# Side-chain replacements in a minibinder against the PpiC domain of PrsA 2

Target, the PpiC domain of foldase protein PrsA 2 from Bacillus anthracis: KPEIKASHILVSDENEAKEIKKKLDTGASFEELAKQESQDLLSKEKGGDLGYFHSGAMTPEFETAAYKLKIGQISDPVQSPNGYHIIKLTG

Starting minibinder, 67 residues: GEMGPAERAQEEILKEATKLIKKVFKEKGGKLSRKEVRKLMQKFMPPVNEEVIDRITDRVMEALAAQ

Backbone model:
Amino acid sequence: KPEIKASHILVSDENEAKEIKKKLDTGASFEELAKQESQDLLSKEKGGDLGYFHSGAMTPEFETAAYKLKIGQISDPVQSPNGYHIIKLTG
Amino acid sequence: GEMGPAERAQEEILKEATKLIKKVFKEKGGKLSRKEVRKLMQKFMPPVNEEVIDRITDRVMEALAAQ
């Protein structure tokens, strides 16, 4: 599989993830919501940016969802052992 | 280049994570166990695979021991 570049917003509550997705669907900035809401301490300050990664670097749940996205597309909430992710494919 | 984009991204995350962990290490009077560092790494890198977390945790522990 090719390397991909993604951003994410991580929260612990499913309803919070759903509300974030609704805001994104109505035009809210992914990067601003990541800075405001994400529990991922490093990526939140970069607007959720995780950079490029190879297959095998992330949890299976995250990767399965990320590899299904088209560039610019934002996922529905994705549950993993870390909580709930909203994922944006950026490269 | 010598490194691909994914490897460069991982090395930058390691540098940033190590910097933050060293700061916490100083604030705790030099008393962070591997278990505590691993837990912090999970919070810093939550989508990252557990095997990768362990490798990075070991590298951070080495960096703490060297200072």
């Amino acid at each position: 599989k090719p390397e991909i570049k993604a951003s994410h917003i991580l929260v612990s509550d499913e309803n919070e993830a759903k509300e974030i997705k609704k805001k994104l669907d109505t035009g809210a900035s992914f990067e601003e919501l990541a800075k405001q809401e994400s529990q991922d301490l490093l990526s939140k300050e970069k607007g959720g940016d995780l950079g490029y990664f190879h297959s095998g670097a992330m949890t299976p749940e995250f990767e399965t969802a990320a590899y299904k996205l088209k560039i610019g597309q934002i996922s529905d909430p994705v549950q993993s052992p870390n909580g709930y992710h909203i994922i944006k494919l950026t490269g | 280049g010598e490194m691909g984009p994914a490897e460069r991204a991982q090395e930058e995350i390691l540098k940033e994570a190590t910097k933050l962990i060293k700061k916490v290490f100083k604030e705790k009077g030099g008393k962070l166990s591997r278990k505590e560092v691993r837990k912090l790494m999970q919070k810093f890198m939550p989508p990252v695979n557990e095997e990768v977390i362990d490798r990075i945790t070991d590298r951070v522990m080495e960096a703490l021991a060297a200072q």

The binder's first helix lay across target Glu3 and Gly51 to His54, and extended to target Leu42 and Lys46. Binder Phe44, in the second helix, rested against target Leu41 and Leu42. The following loop, Pro46 to Asn49, met a largely nonpolar target surface that included Leu10, Leu50, Ala57, Met58 and Phe62. All structures and outcomes described here were computed, and none was measured.

## The third helix and the binding loop

The first step, Glu62Ala, was predicted to be neutral for binding. Neither side chain made lasting contact with the target from this third-helix position, and the starting design remained the current lead.

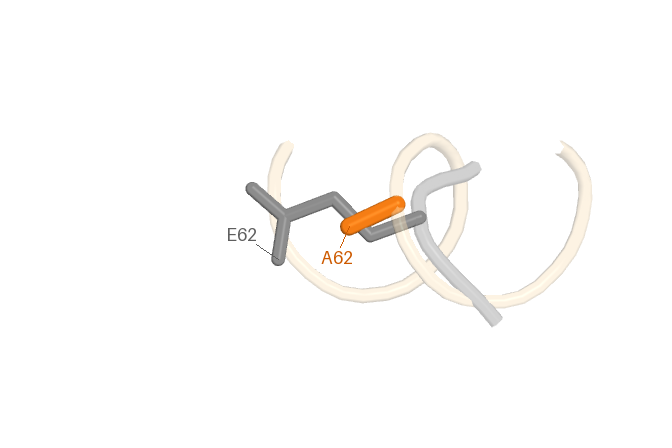
Glu62Ala, with no target residue near enough to draw; close-ups show the old side chain in gray, the new one in orange and any target residues in blue. Here and below, any dashes link polar atoms that lie close in one sampled model; the discussion ignores those that don't recur across predictions.

Relative to the current lead, Asn49Thr weakened the modelled association and was dropped. Threonine kept the loop's main-chain hydrogen bond to target Ala57 but lost asparagine's packing against Ala57 and Met58, perhaps because its branched shape fitted less well. Binder Glu16 also lost its salt bridge to target Lys46, and binder Pro46 its contacts with target Leu10 and Asn82.

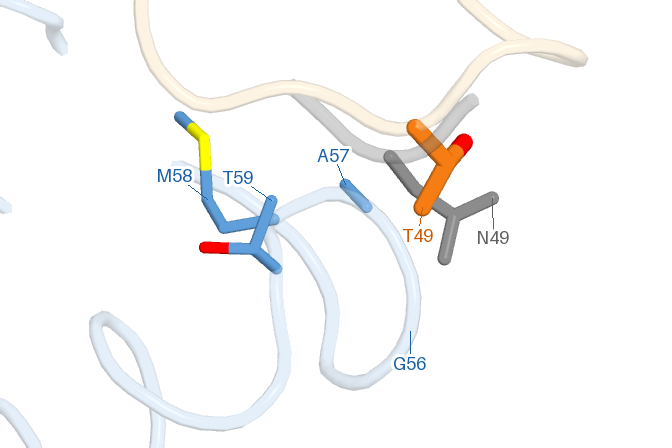
Asn49Thr beside target Gly56, Ala57, Met58 and Thr59.

In the model, Pro46His appeared to leave binding no better or worse. Proline had touched target Leu10, Asp40 and Asn82, whereas histidine hydrogen-bonded to Asp40 and lay against Leu42 and Leu50. Neighbouring binder Pro47 lost contact with target His8 and Leu50, so gains and losses may have cancelled. Proline was retained.

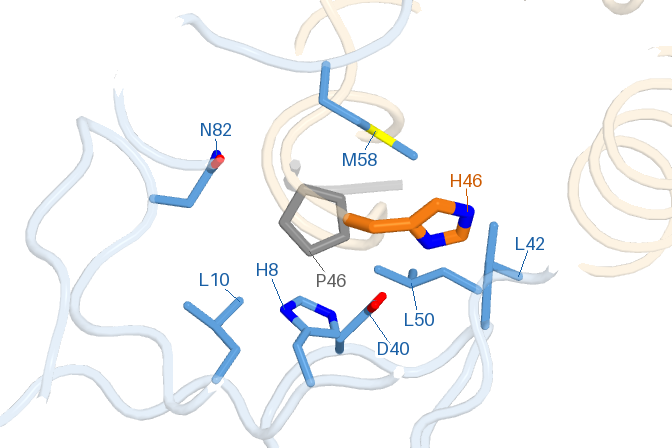
Pro46His among target residues including Leu10, Asp40, Leu42, Leu50 and Asn82.

## The first helix and its approach

For Gly4Ser, binding was expected to be slightly stronger than the current lead's, and the replacement was carried forward. Glycine, just ahead of the first helix, had no stable partner, while serine hydrogen-bonded to target Glu3. Binder Glu7 lost a hydrogen bond to target His54 but also no longer sat near the like charge of Glu3, which may have helped.

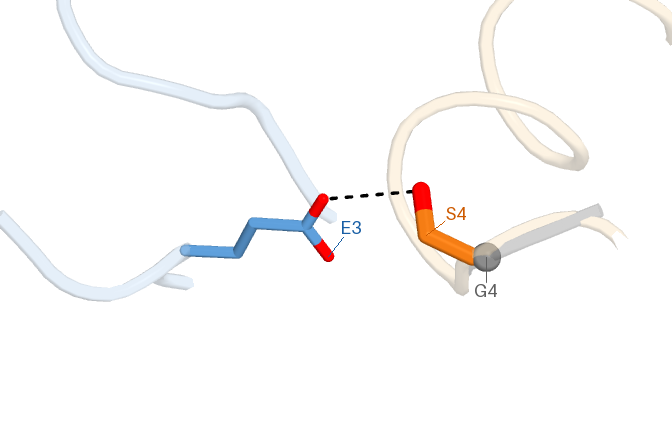
Gly4Ser beside target Glu3.

After Ile13Arg, the binder showed a large gain in predicted affinity and became the current lead. Isoleucine had only grazed target Leu50, whereas arginine hydrogen-bonded to that residue's backbone. Its length and polar tip probably suited the reach from the first helix to this strand. The gain came although binder Phe44 lost contact with target Leu42.

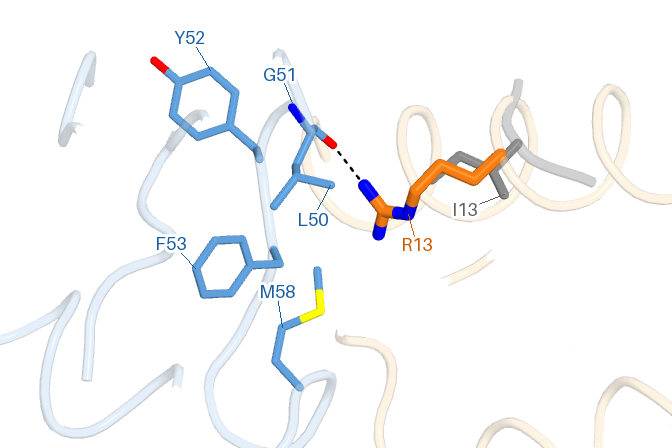
Ile13Arg with target Leu50 to Phe53 and Met58.

With Glu27Lys, the binder was predicted to bind about as strongly as before. Neither residue engaged the target from this point late in the first helix, and the charge reversal was not kept at this step.

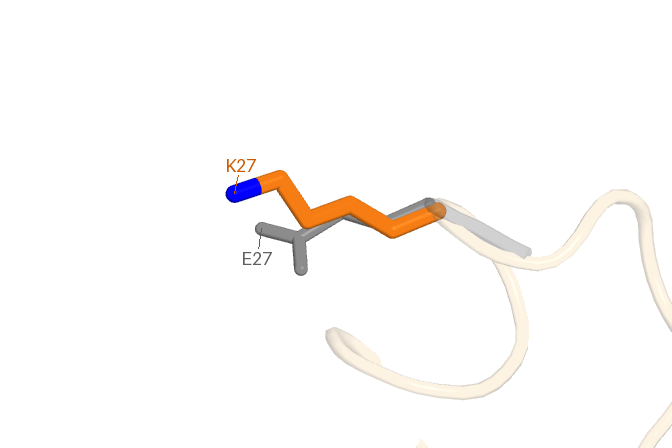
Glu27Lys, with no target residue close enough to show.

## Nonpolar contacts around target Leu42 and Met58

The computed effect of Leu20Ala was neutral, and leucine stayed. Shortening this first-helix side chain removed its contact with target Leu42. Binder Phe44 shifted from target Leu41 onto Leu42 and may have compensated.

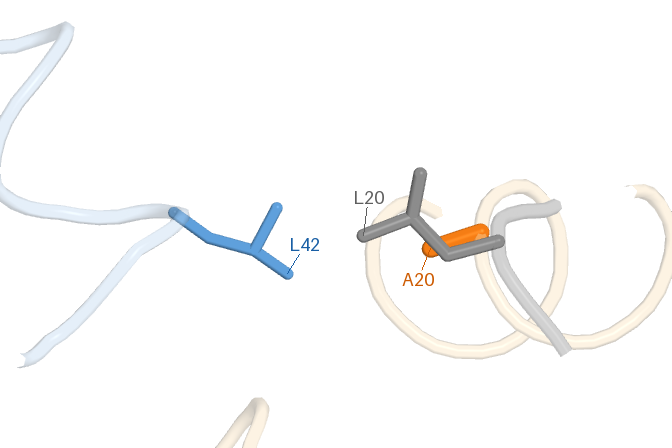
Leu20Ala beside target Leu42.

Pro47Ile weakened the predicted association relative to the current lead and was set aside. Isoleucine preserved the loop's main-chain hydrogen bond to target Thr59 and its packing against Leu50, Met58 and Phe62, while exchanging His85 for His8. Elsewhere, binder Leu20 lost contact with target Leu42. These modest changes did not clearly explain the result, though proline's ring may have held the loop in a favorable shape.

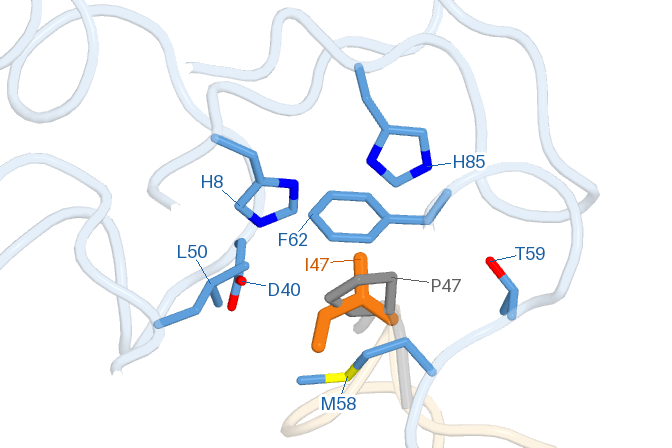
Pro47Ile among target residues including His8, Leu50, Met58, Thr59, Phe62 and His85.

Phe44Ile appeared to make the modelled binder neither better nor worse, and was not adopted. Phenylalanine had rested on target Leu41, while isoleucine only brushed Asp40, Leu41 and Leu42. The aromatic ring therefore seemed to contribute little at this second-helix position.

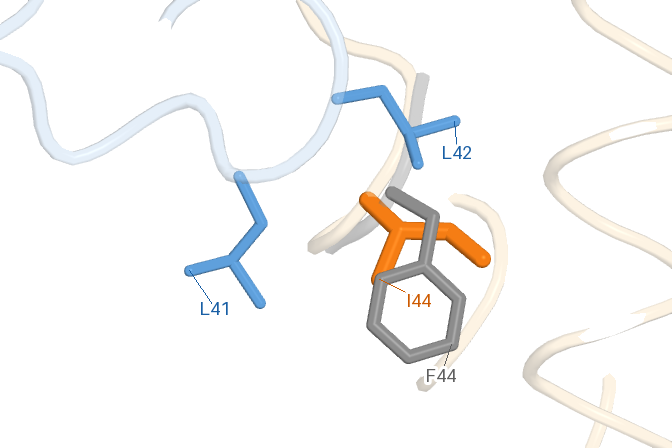
Phe44Ile beside target Leu41 and Leu42.

## The amino terminus and the loop's far end

For the variant combining Glu2Asn, Glu27Lys and Glu50Asp, binding was expected to be stronger than the current lead's, and all three were carried forward. None of these positions, in the amino-terminal segment, first helix and third helix respectively, held a target contact before or after. Binder Val52 gained packing against target Ala57, while binder Arg13 lost its hydrogen bond to target Leu50 but still lay against it. The contacts offered no clear explanation. The binder's reduced negative charge may have mattered, but no single replacement could be credited, and Glu27Lys alone had been neutral.

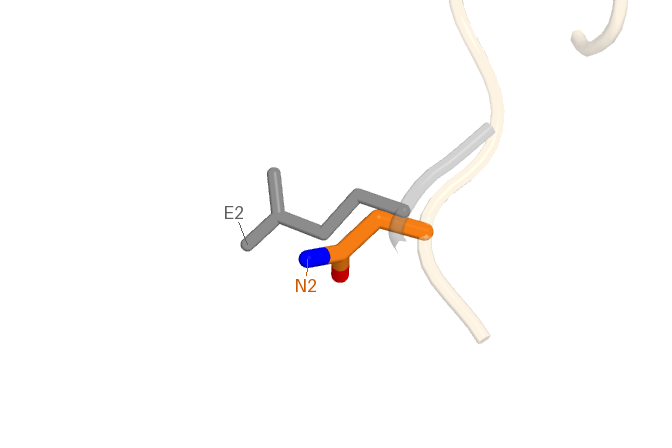
Glu2Asn, with no target residue within drawing range.

After Ser4Arg, Arg13Phe and Asn49Trp together, the binder showed a large loss in predicted affinity, and the current lead stood. Binder Arg4 formed a salt bridge with target Glu3 in place of serine's hydrogen bond, and binder Phe13 touched target Leu42 as well as Leu50. In the current lead, Asn49 hydrogen-bonded to the backbone of target Gly56 and Met58. Tryptophan lost those bonds and lay against target Met58, Thr59 and Pro60, keeping the main-chain bond to Ala57. Losing the small amide was a plausible cause, but the three effects could not be separated.

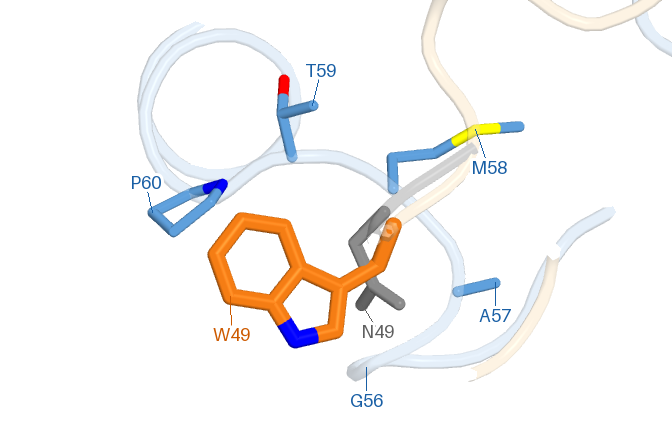
Asn49Trp beside target Gly56 to Pro60.

With Gly1Ser, the binder was computed to bind about as strongly as the current lead. The terminal residue had no persistent target contact in either form, and glycine was kept.

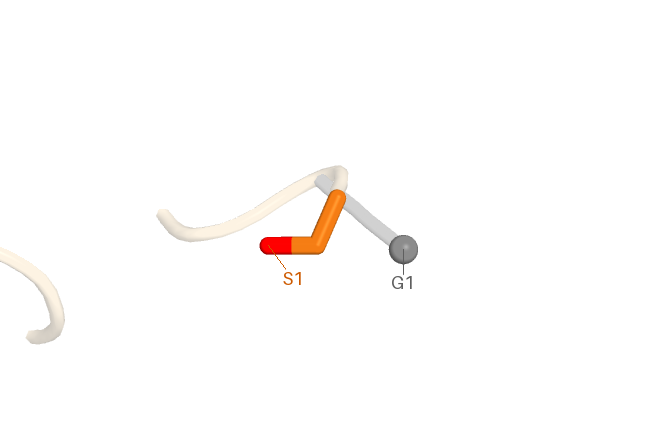
Gly1Ser, with no target residue near enough to appear.

## The contact face of the first helix

The predicted effect of Glu16Asp was neutral, so glutamate remained. Both acids touched target Leu42 and formed a salt bridge with Lys46, suggesting that either length could deliver the negative charge.

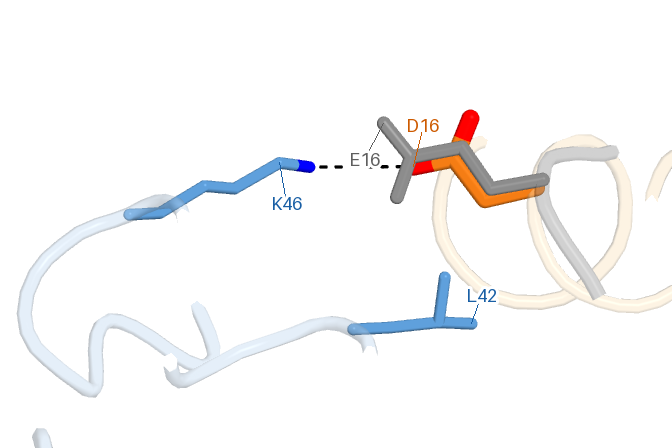
Glu16Asp beside target Leu42 and Lys46.

Compared with the current lead, Arg13Lys weakened the computed association and was rejected. Arginine had lain against target Leu50, whereas lysine touched Leu42 and formed a salt bridge with Asp40. Binder Leu20 also lost its contact with target Leu42. Positive charge alone thus seemed insufficient, and arginine's longer side chain and flat tip may have fitted better along Leu50.

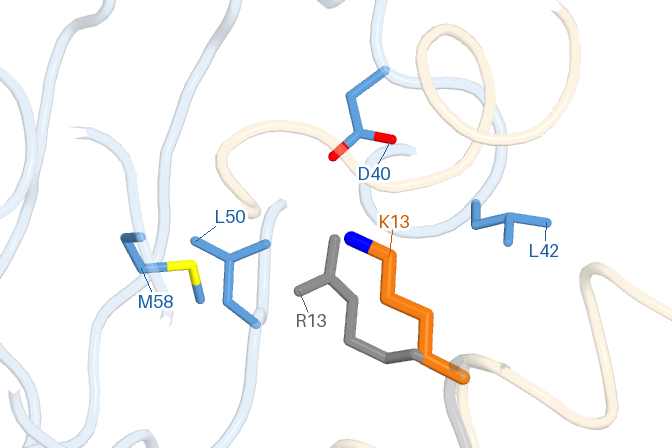
Arg13Lys with target Asp40, Leu42, Leu50 and Met58.

In the model, Ala6His left binding essentially unchanged, and alanine stayed. Histidine kept alanine's contacts with target Glu3, Tyr52, Phe53 and His54 and added a side-chain hydrogen bond to Glu3. Binder Ser4 lost its own bond to that glutamate, so one interaction may simply have replaced another.

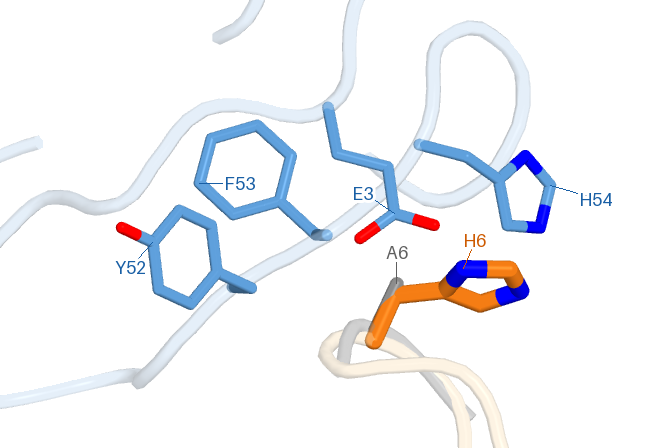
Ala6His with target Glu3, Tyr52, Phe53 and His54.

## The third helix and the contacts around target Ala57

For Ile56Leu, binding was expected to be slightly stronger, and this variant became the current lead. Neither isomer made steady contact with the target from the third helix. Binder Asn49 gained a hydrogen bond to the backbone of target Ala57, possibly through a small adjustment in the binder's own packing.

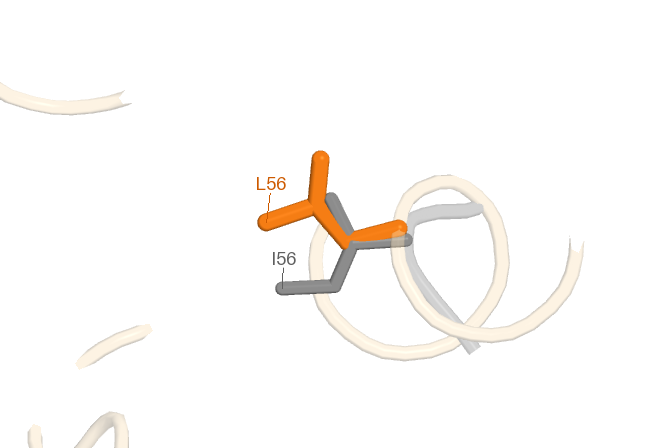
Ile56Leu, with no target residue close enough to draw.

After Ala6Val, Val48Trp and Asn49Met together, predicted affinity fell far below the current lead's, and none was kept. Binder Val6 lost alanine's contact with target His54 and its backbone hydrogen bond to Glu3. Binder Trp48 reached target Leu50 and Ala57 in addition to Met58, while binder Arg13 moved from Leu50 to target Asp40 and Leu42. Binder Met49 still lay against the target loop but lacked asparagine's side-chain hydrogen bonds to Gly56, Ala57 and Met58. Added nonpolar bulk apparently did not make up for these losses, although no one replacement could be blamed.

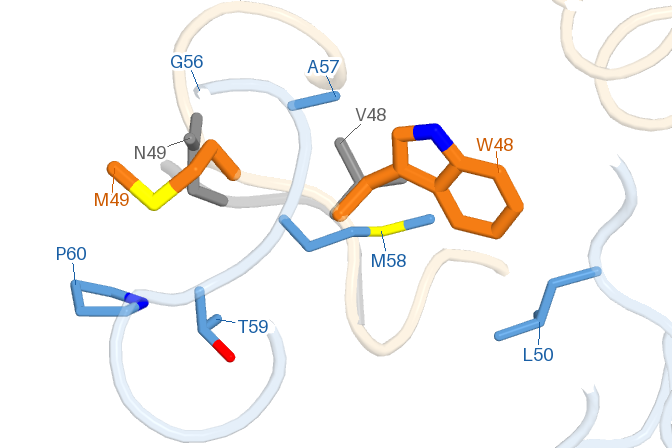
Asn49Met and Val48Trp with target Leu50 and Gly56 to Pro60.

## The assembled interface

The best design carried Glu2Asn, Gly4Ser, Ile13Arg, Glu27Lys, Glu50Asp and Ile56Leu. It was predicted to bind far better than the starting design, and its interface was modelled with confidence.

Final sequence: GNMSPAERAQEERLKEATKLIKKVFKKKGGKLSRKEVRKLMQKFMPPVNDEVIDRLTDRVMEALAAQ

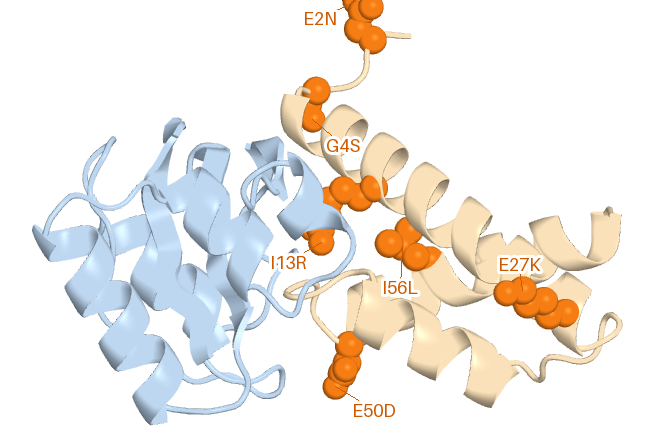
The final complex, with the target in pale blue, the binder in pale orange and side chains that differ from the start as orange spheres.

The predictions favored an interface resting on three binder positions: arginine at 13 against target Leu50, proline at 47 on the nonpolar patch of Leu50, Met58 and Phe62, and asparagine at 49 bonded to the backbone of Gly56 to Met58. Serine at 4, beside target Glu3, and leucine at 56, away from the target, each added a little. Either acid served at 16 opposite target Lys46, and binder positions 6, 20, 44 and 46 tolerated the single replacements tried.

The predictions disfavored lysine at 13, isoleucine at 47 and threonine at 49. The poorest outcomes came from combinations that put a large nonpolar residue in place of Asn49 while also removing Arg13 or shifting it off target Leu50.